Side-chain preferences of an antibody Fv against an XdhC family protein

An aspartate in a loop of the target, an XdhC family protein from Gammaproteobacteria, was held by both a tryptophan and a glycine backbone in the starting antibody Fv. All structures and binding outcomes described here were computed, and none was measured.

Target sequence: MNIFTEAAKLEEQNCPFAMAQIVDSRGSTPRHSAQMLVRADGSIVGTIGGGMVERKVIEESLQALQERKPRLFHGRMARNGADAVGSDCGGAMSVFISGHG

Starting Fv: VH: EVQLVQSGAEVKKPGESLKISCKGSGYTSTYSWIGWVRQMPGKGLEWMGIILPELSITRYSPSFQGQVTISADKSITTAYLQWSSLKASDTAMYYCARTELGKGLPFDYWGQGTLVTVSS VL: DIVMTQTPLSSPVTLGQPASISCRSSQSLLNSDGVSYLSWLQQRPGQPPRLLIYKASNRASGVPDRFSGSGAGTDFTLKISRVEAEDVGVYYCMQTLKEPATFGGGTKVEIK

Folding the sequences together gives this model.
Amino acid sequence: MNIFTEAAKLEEQNCPFAMAQIVDSRGSTPRHSAQMLVRADGSIVGTIGGGMVERKVIEESLQALQERKPRLFHGRMARNGADAVGSDCGGAMSVFISGHG
Amino acid sequence: EVQLVQSGAEVKKPGESLKISCKGSGYTSTYSWIGWVRQMPGKGLEWMGIILPELSITRYSPSFQGQVTISADKSITTAYLQWSSLKASDTAMYYCARTELGKGLPFDYWGQGTLVTVSS
Amino acid sequence: DIVMTQTPLSSPVTLGQPASISCRSSQSLLNSDGVSYLSWLQQRPGQPPRLLIYKASNRASGVPDRFSGSGAGTDFTLKISRVEAEDVGVYYCMQTLKEPATFGGGTKVEIK
Repeated sequence: MNIFTEAAKLEEQNCPFAMAQIVDSRGSTPRHSAQMLVRADGSIVGTIGGGMVERKVIEESLQALQERKPRLFHGRMARNGADAVGSDCGGAMSVFISGHG
Repeated sequence: EVQLVQSGAEVKKPGESLKISCKGSGYTSTYSWIGWVRQMPGKGLEWMGIILPELSITRYSPSFQGQVTISADKSITTAYLQWSSLKASDTAMYYCARTELGKGLPFDYWGQGTLVTVSS
Repeated sequence: DIVMTQTPLSSPVTLGQPASISCRSSQSLLNSDGVSYLSWLQQRPGQPPRLLIYKASNRASGVPDRFSGSGAGTDFTLKISRVEAEDVGVYYCMQTLKEPATFGGGTKVEIK
């Protein structure tokens, strides 16, 4: 499922959602194409790499909807590999989260 | 297995405050939304609002915004529904129900209900 | 708010015969994932509601296969293929696509 198609539908339905994207540490420039949409109930479309970081980003997304404020999440990749998406040097990752609706 | 146990029936007078509880047990490691549903005598069901205790996220139906307070104490897995000043029209059965975070199984477990009677 | 309209209000049924309950929403419940966020609840006399059907057609755990849900978008149906005495109660449709979640007015199923 295309994340932008889902976003357009949620906008049409006036359903709140959040968008998460991997960015540089300042939060201004995308660093990876991976994106995730988080619905108001905590369900998702897409991914930002899985694992415990993704769970934390879901939590931050729900908070962004609650507060009606964007958030910048800084995390580190758990160990190796299989879940790593968009890490910079040393496994650190920054995720920009914007709420819609 | 998931269980929701509500506090006992209440008989109150108009103007009094009340706080009723919904204690959960048997949860997995995944967080749960706890919703409150009103059923007035002989009537249907009304969604009052929902809380995600682990994140302190609360949302209300517009019909109940400002009329009740939904809160939780995550340390004892308990959600609360509270009135600061009861009215006779608050006489109803109140249910709590849960939805596991992000699972799309709305209200798969229900409490037994708490009957609130408000009369002078 | 999405308005949910159920028909009939009352469905007296001979034991062992089918029952059919309709639910119509004022807005489409179809999400872009292809799922309609429509549930059916059963409330037996003196008991709390119980989830029967979720996502229009999926039976909840422990629900007998004589209960089936169908429909999409705005029009949904709950069917009981052979009504048993334990099926007496009020049935509600519920939408959870958009907050506030809303319920139909209920359909009372009773044995005649």

Heavy- and light-chain residues carry the prefixes H: and L:, target residues carry none, and numbering is sequential along each chain. At the start, H:W33 and H:G102 hydrogen-bonded to the backbone of that aspartate, D41, while H:L55 and H:I57 lay against the helix bearing L62. Each variant was built on and compared with the baseline, the best design up to that point.

The first variant combined Y to D at position H:31 with S to Y at position H:32, and I read the prediction as a gain for binding. H:Y31 had packed against and hydrogen-bonded to E59, whereas H:D31 formed a salt bridge with R55, one helical turn away. The H:T30 backbone also gained a hydrogen bond to R55. Charge pairing was the likely benefit, since position H:32 made no steady contact before or after, but the edits were not separated. Both entered the baseline.

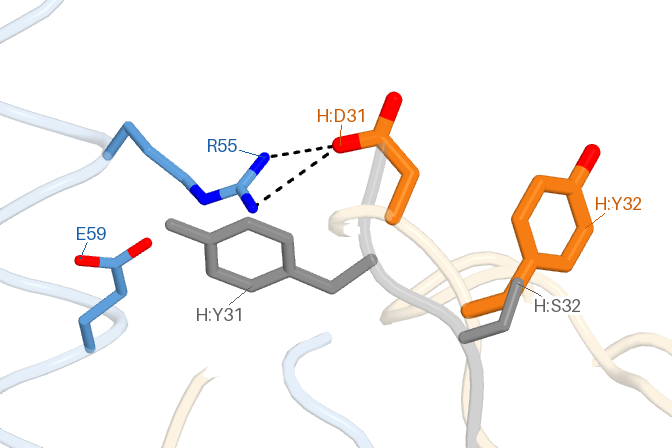
Y to D at H:31 and S to Y at H:32 near R55 and E59, with old side chains gray, new ones orange and target residues blue. Each close-up shows one of several predicted models, with close polar atoms joined by dashes; the text follows the consensus of the predictions, so the two can differ.

With T to N at position H:58 and L to P at position H:101, the binder was predicted to bind far less avidly. H:T58 had grazed Q66, and H:L101 had rested on G42. The variant could not be placed reliably, perhaps because proline distorted CDR-H3 beside the D41 loop, and the baseline was retained.

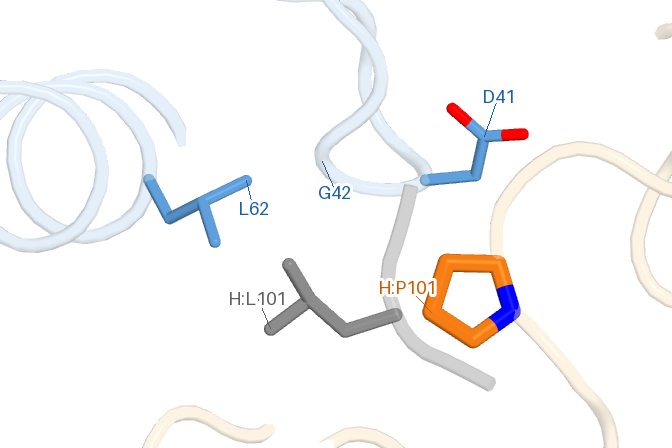
L to P at H:101, with D41, G42 and L62.

Changing I to Y at position H:57 and S to N at position L:32 severely compromised predicted affinity. H:I57 had fitted against L62, Q63 and Q66, while L:S32 had touched M1 and hydrogen-bonded to E6 and R39. Either larger replacement might have crowded its site, although no dependable pose emerged to show this. Neither edit was kept.

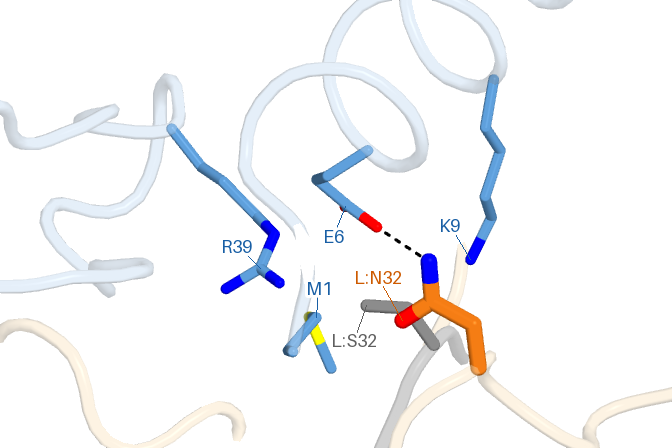
S to N at L:32, among M1, E6, K9 and R39.

For the variant with R to S at position H:59 and G to S at position H:104, computed affinity declined steeply. H:R59 had packed against A40 and hydrogen-bonded to its backbone, a reach that serine probably lacked. H:G104 had lain just against D41, where a side chain may have been hard to accommodate. The binding geometry was uncertain, and the baseline stood.

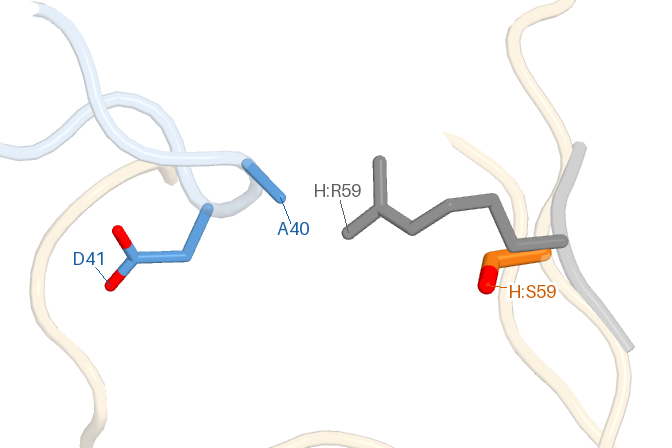
R to S at H:59 beside A40 and D41, overlaid on the baseline pose.

Versus the baseline, the variant with L to S at position H:101 and S to Y at position L:32 was predicted to be much the weaker binder. It removed the leucine that covered G42 and put a bulky ring where serine had bonded to E6 and R39. Without a trustworthy pose, the loss could not be assigned to either edit, and both were dropped.

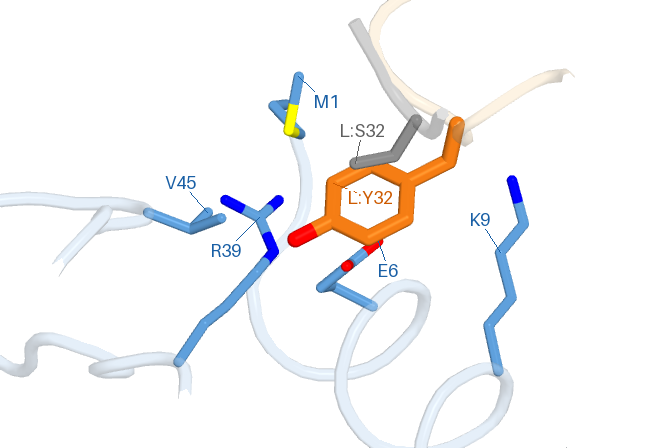
S to Y at L:32 near M1, E6, K9 and R39, overlaid on the baseline pose.

Bearing R to W at position H:59 and G to T at position H:102, the binder was expected to bind far less strongly. No reliable complex was obtained. Tryptophan may have failed to reproduce the bond from arginine to the A40 backbone, and branched threonine may have disturbed the backbone pairing of H:G102 with D41. The baseline was unchanged.

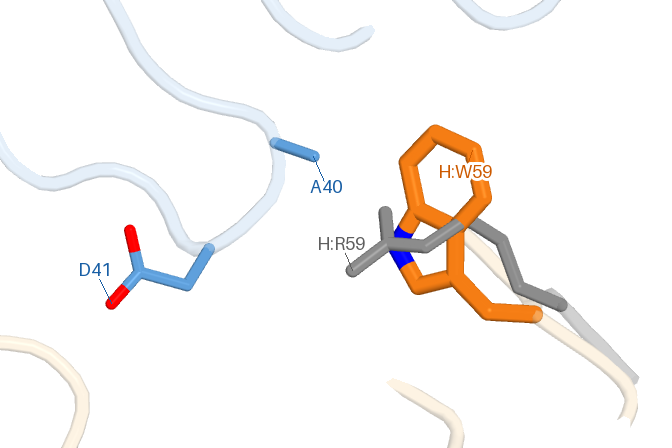
R to W at H:59 beside A40 and D41, overlaid on the baseline pose.

As I read the prediction, D to Q at position H:31 with L to Y at position H:55 was a large loss for binding. Glutamine lacked the charge that had paired with R55, and tyrosine was possibly too large for the place leucine had occupied against E59 and L62. The new contacts could not be established, and the variant was set aside.

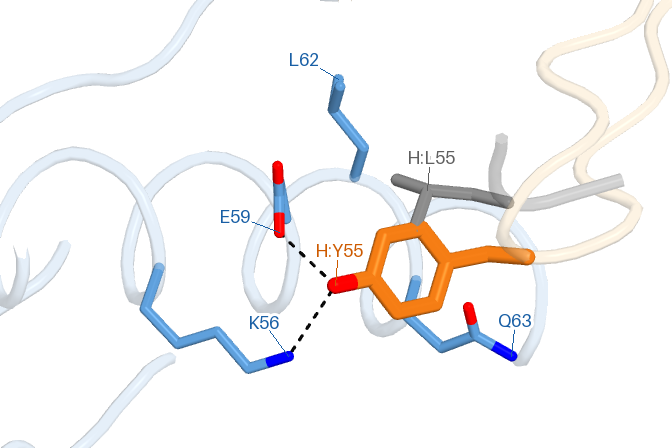
L to Y at H:55, with K56, E59, L62 and Q63.

With D to R at position H:31 and P to T at position H:53, the modelled binder bound less avidly. The salt bridge gave way to a positive charge close to R55, and the H:T30 backbone bond was lost, as were the contacts of L:K98 with Q13 and C15. New backbone bonds to Q66 and a salt bridge from H:K103 to D41 did not compensate. Position H:53 made no steady contact in either form, so repulsion was the likelier cause. Neither edit was retained.

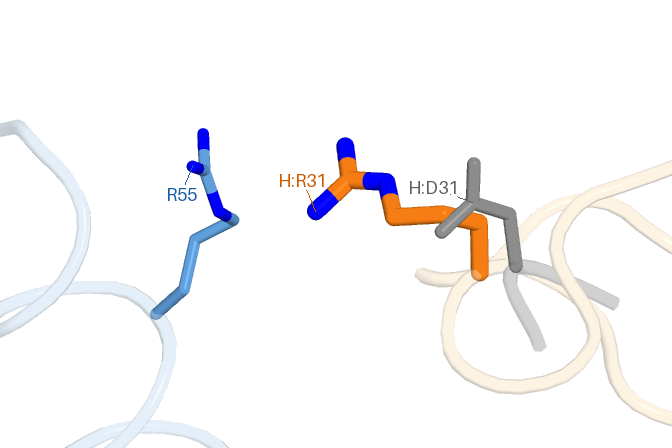
D to R at H:31, next to R55.

Changing L to I at position H:52 and S to L at position L:32 greatly compromised computed affinity. H:L52 had only brushed L62, whereas leucine at L:32 removed the hydroxyl that had bonded to E6 and R39. No credible pose was found, and the baseline stayed. Together with the asparagine and tyrosine variants, this suggested that L:32 needed a small polar side chain, although each had carried a second edit.

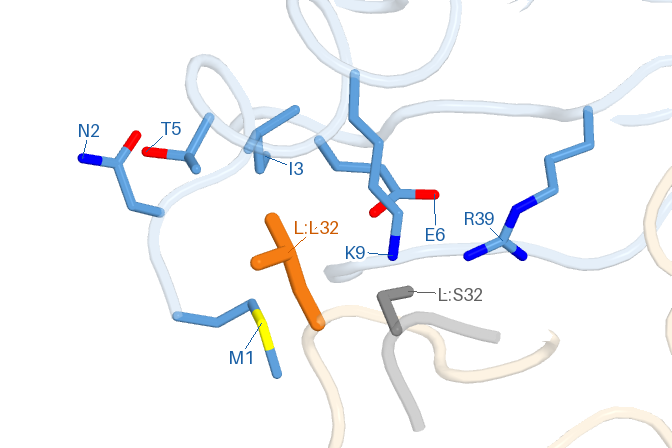
S to L at L:32, among M1, T5, E6, K9 and R39.

For the variant with L to N at position L:30 and Y to K at position L:37, predicted affinity improved. Neither original residue had made steady contact. The L:N30 backbone now hydrogen-bonded to Q13, and L:K37 brought a positive charge just within reach of D41. Nearby, L:S32 lost its bond to R39 but engaged E6 more closely, and L:D33 settled against M1. CDR-L1 as a whole seemed better seated, and both edits were carried forward.

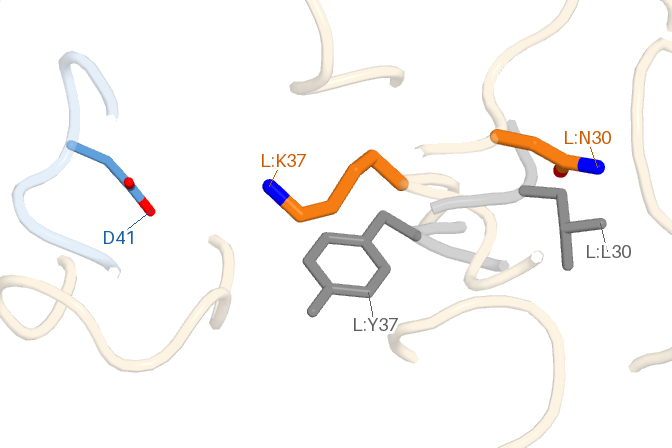
L to N at L:30 and Y to K at L:37, with D41.

Versus this new baseline, the variant with G to A at position H:104 and D to S at position L:33 was by far the weaker binder in the prediction. The Fv adopted a different pose: H:A104 skimmed E12 and N14 instead of D41, and L:S33 grazed A8, whereas the aspartate had rested on M1. As with serine earlier, a side chain at H:104 may not have fitted beside D41, though the light-chain edit could also have contributed. Both were discarded.

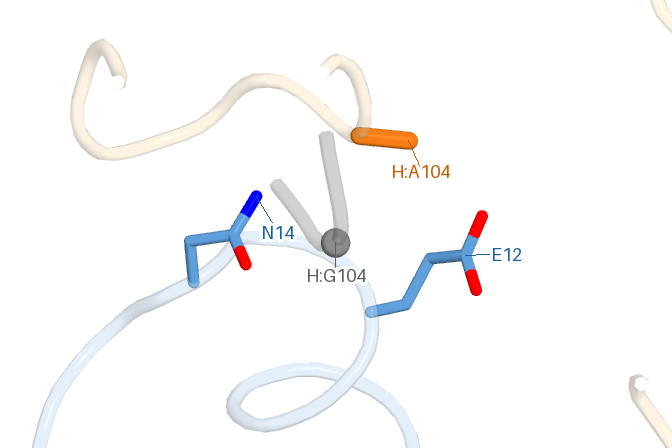
G to A at H:104 near E12 and N14, with the baseline binder laid onto the variant's pose.

Bearing L to R at position H:55 and L to S at position L:97, the binder was predicted to bind much less strongly. H:L55 had packed against E59 and L62, and L:L97 against Q13. Arginine might in principle have paired with E59, but no convincing pose supported that. Lost packing at either site was a plausible cause, and the baseline remained.

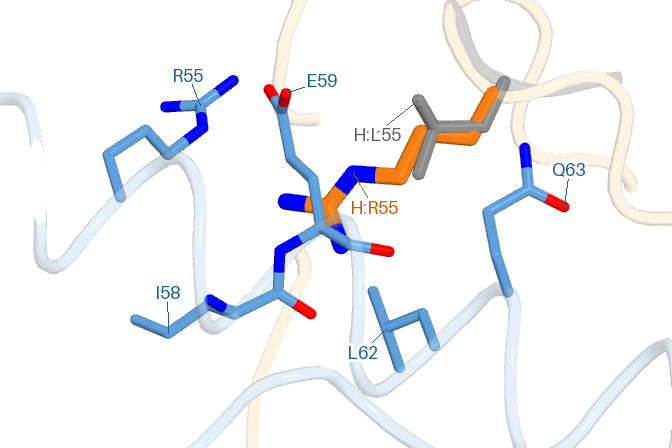
L to R at H:55 near R55, E59, L62 and Q63, overlaid on the baseline pose.

On my reading, I to H at position H:57 with N to Y at position L:30 was a heavy loss for modelled binding. Histidine, like tyrosine before it, put a ring where isoleucine had fitted against L62, Q63 and Q66. Tyrosine at L:30 might also have shifted the backbone that bonded to Q13. The pose was too uncertain to test either idea, and neither edit was adopted.

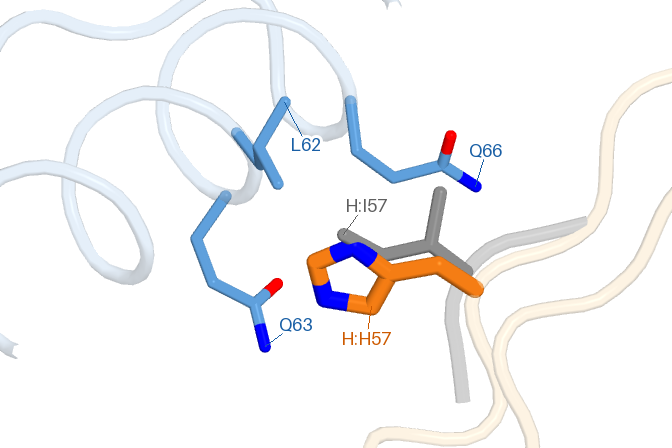
I to H at H:57 beside L62, Q63 and Q66, overlaid on the baseline pose.

With T to A at position H:99 and L to Q at position L:97, the binder was expected to bind more avidly. L:L97 had merely leaned on Q13, whereas L:Q97 hydrogen-bonded to it, as two amides readily can. The backbone bond to Q13 passed from L:N30 to L:S28, and L:K98 lost its packing against N14. Position H:99 made no steady contact, yet the H:K103 backbone and H:L105 newly engaged D41, so alanine may have let CDR-H3 settle. Both edits joined the baseline.

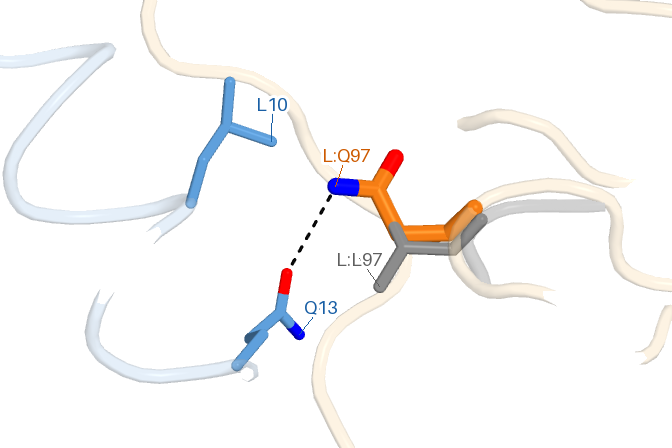
L to Q at L:97, with L10 and Q13.

Changing N to D at position L:31 and Q to L at position L:97 compromised predicted affinity. L:N31 had lightly touched E6, K9 and R39, and L:D31 made a backbone hydrogen bond to K9. However, the restored leucine only brushed Q13 and C15, L:S28 lost its bond to Q13, and L:S32 loosened its hold on T5 and E6. This was consistent with a benefit from glutamine at L:97, without isolating it, and the baseline was kept.

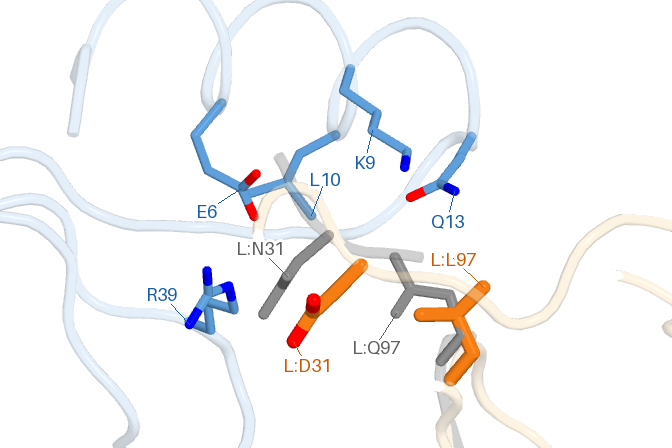
Q to L at L:97 and N to D at L:31, with E6, K9, L10, Q13 and R39.

The best design overall therefore carried H:D31, H:Y32, H:A99, L:N30, L:K37 and L:Q97. Its interface was modelled with confidence, and it was predicted to bind far better than the start.

Final Fv: VH: EVQLVQSGAEVKKPGESLKISCKGSGYTSTDYWIGWVRQMPGKGLEWMGIILPELSITRYSPSFQGQVTISADKSITTAYLQWSSLKASDTAMYYCARAELGKGLPFDYWGQGTLVTVSS VL: DIVMTQTPLSSPVTLGQPASISCRSSQSLNNSDGVSKLSWLQQRPGQPPRLLIYKASNRASGVPDRFSGSGAGTDFTLKISRVEAEDVGVYYCMQTQKEPATFGGGTKVEIK

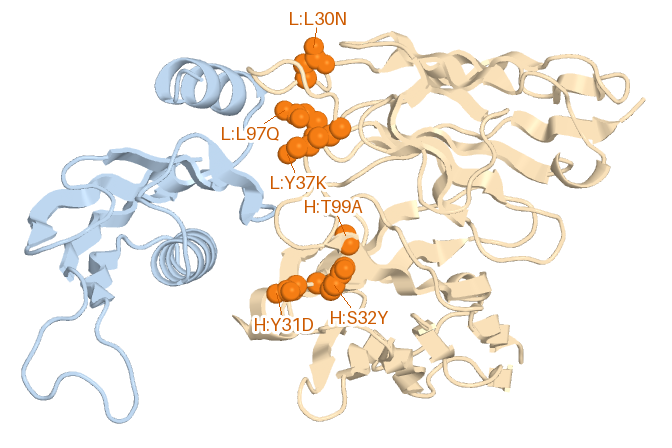
The whole final complex, with the target pale blue, the binder pale orange and side chains that differ from the start as orange spheres.

The predictions favored a binder that surrounded D41, using H:W33 and H:L105 for packing, the backbone from H:G102 to H:G104 for hydrogen bonds, and the long H:R59 side chain to reach neighboring A40. L:K37 added a salt bridge to D41 in the final model, although it also lay near the like charge of R39. Along the helix from R55 to Q66, they favored an acid at H:31 and aliphatic side chains at H:55 and H:57. Along the N-terminal helix, they favored a small hydroxyl at L:32 for E6 and an amide at L:97 for Q13. The changes to avoid, all inferred from paired edits, were a positive charge at H:31, rings at H:55 or H:57, arginine at H:55, larger residues at L:32, and replacement of H:R59, H:L101 or either CDR-H3 glycine.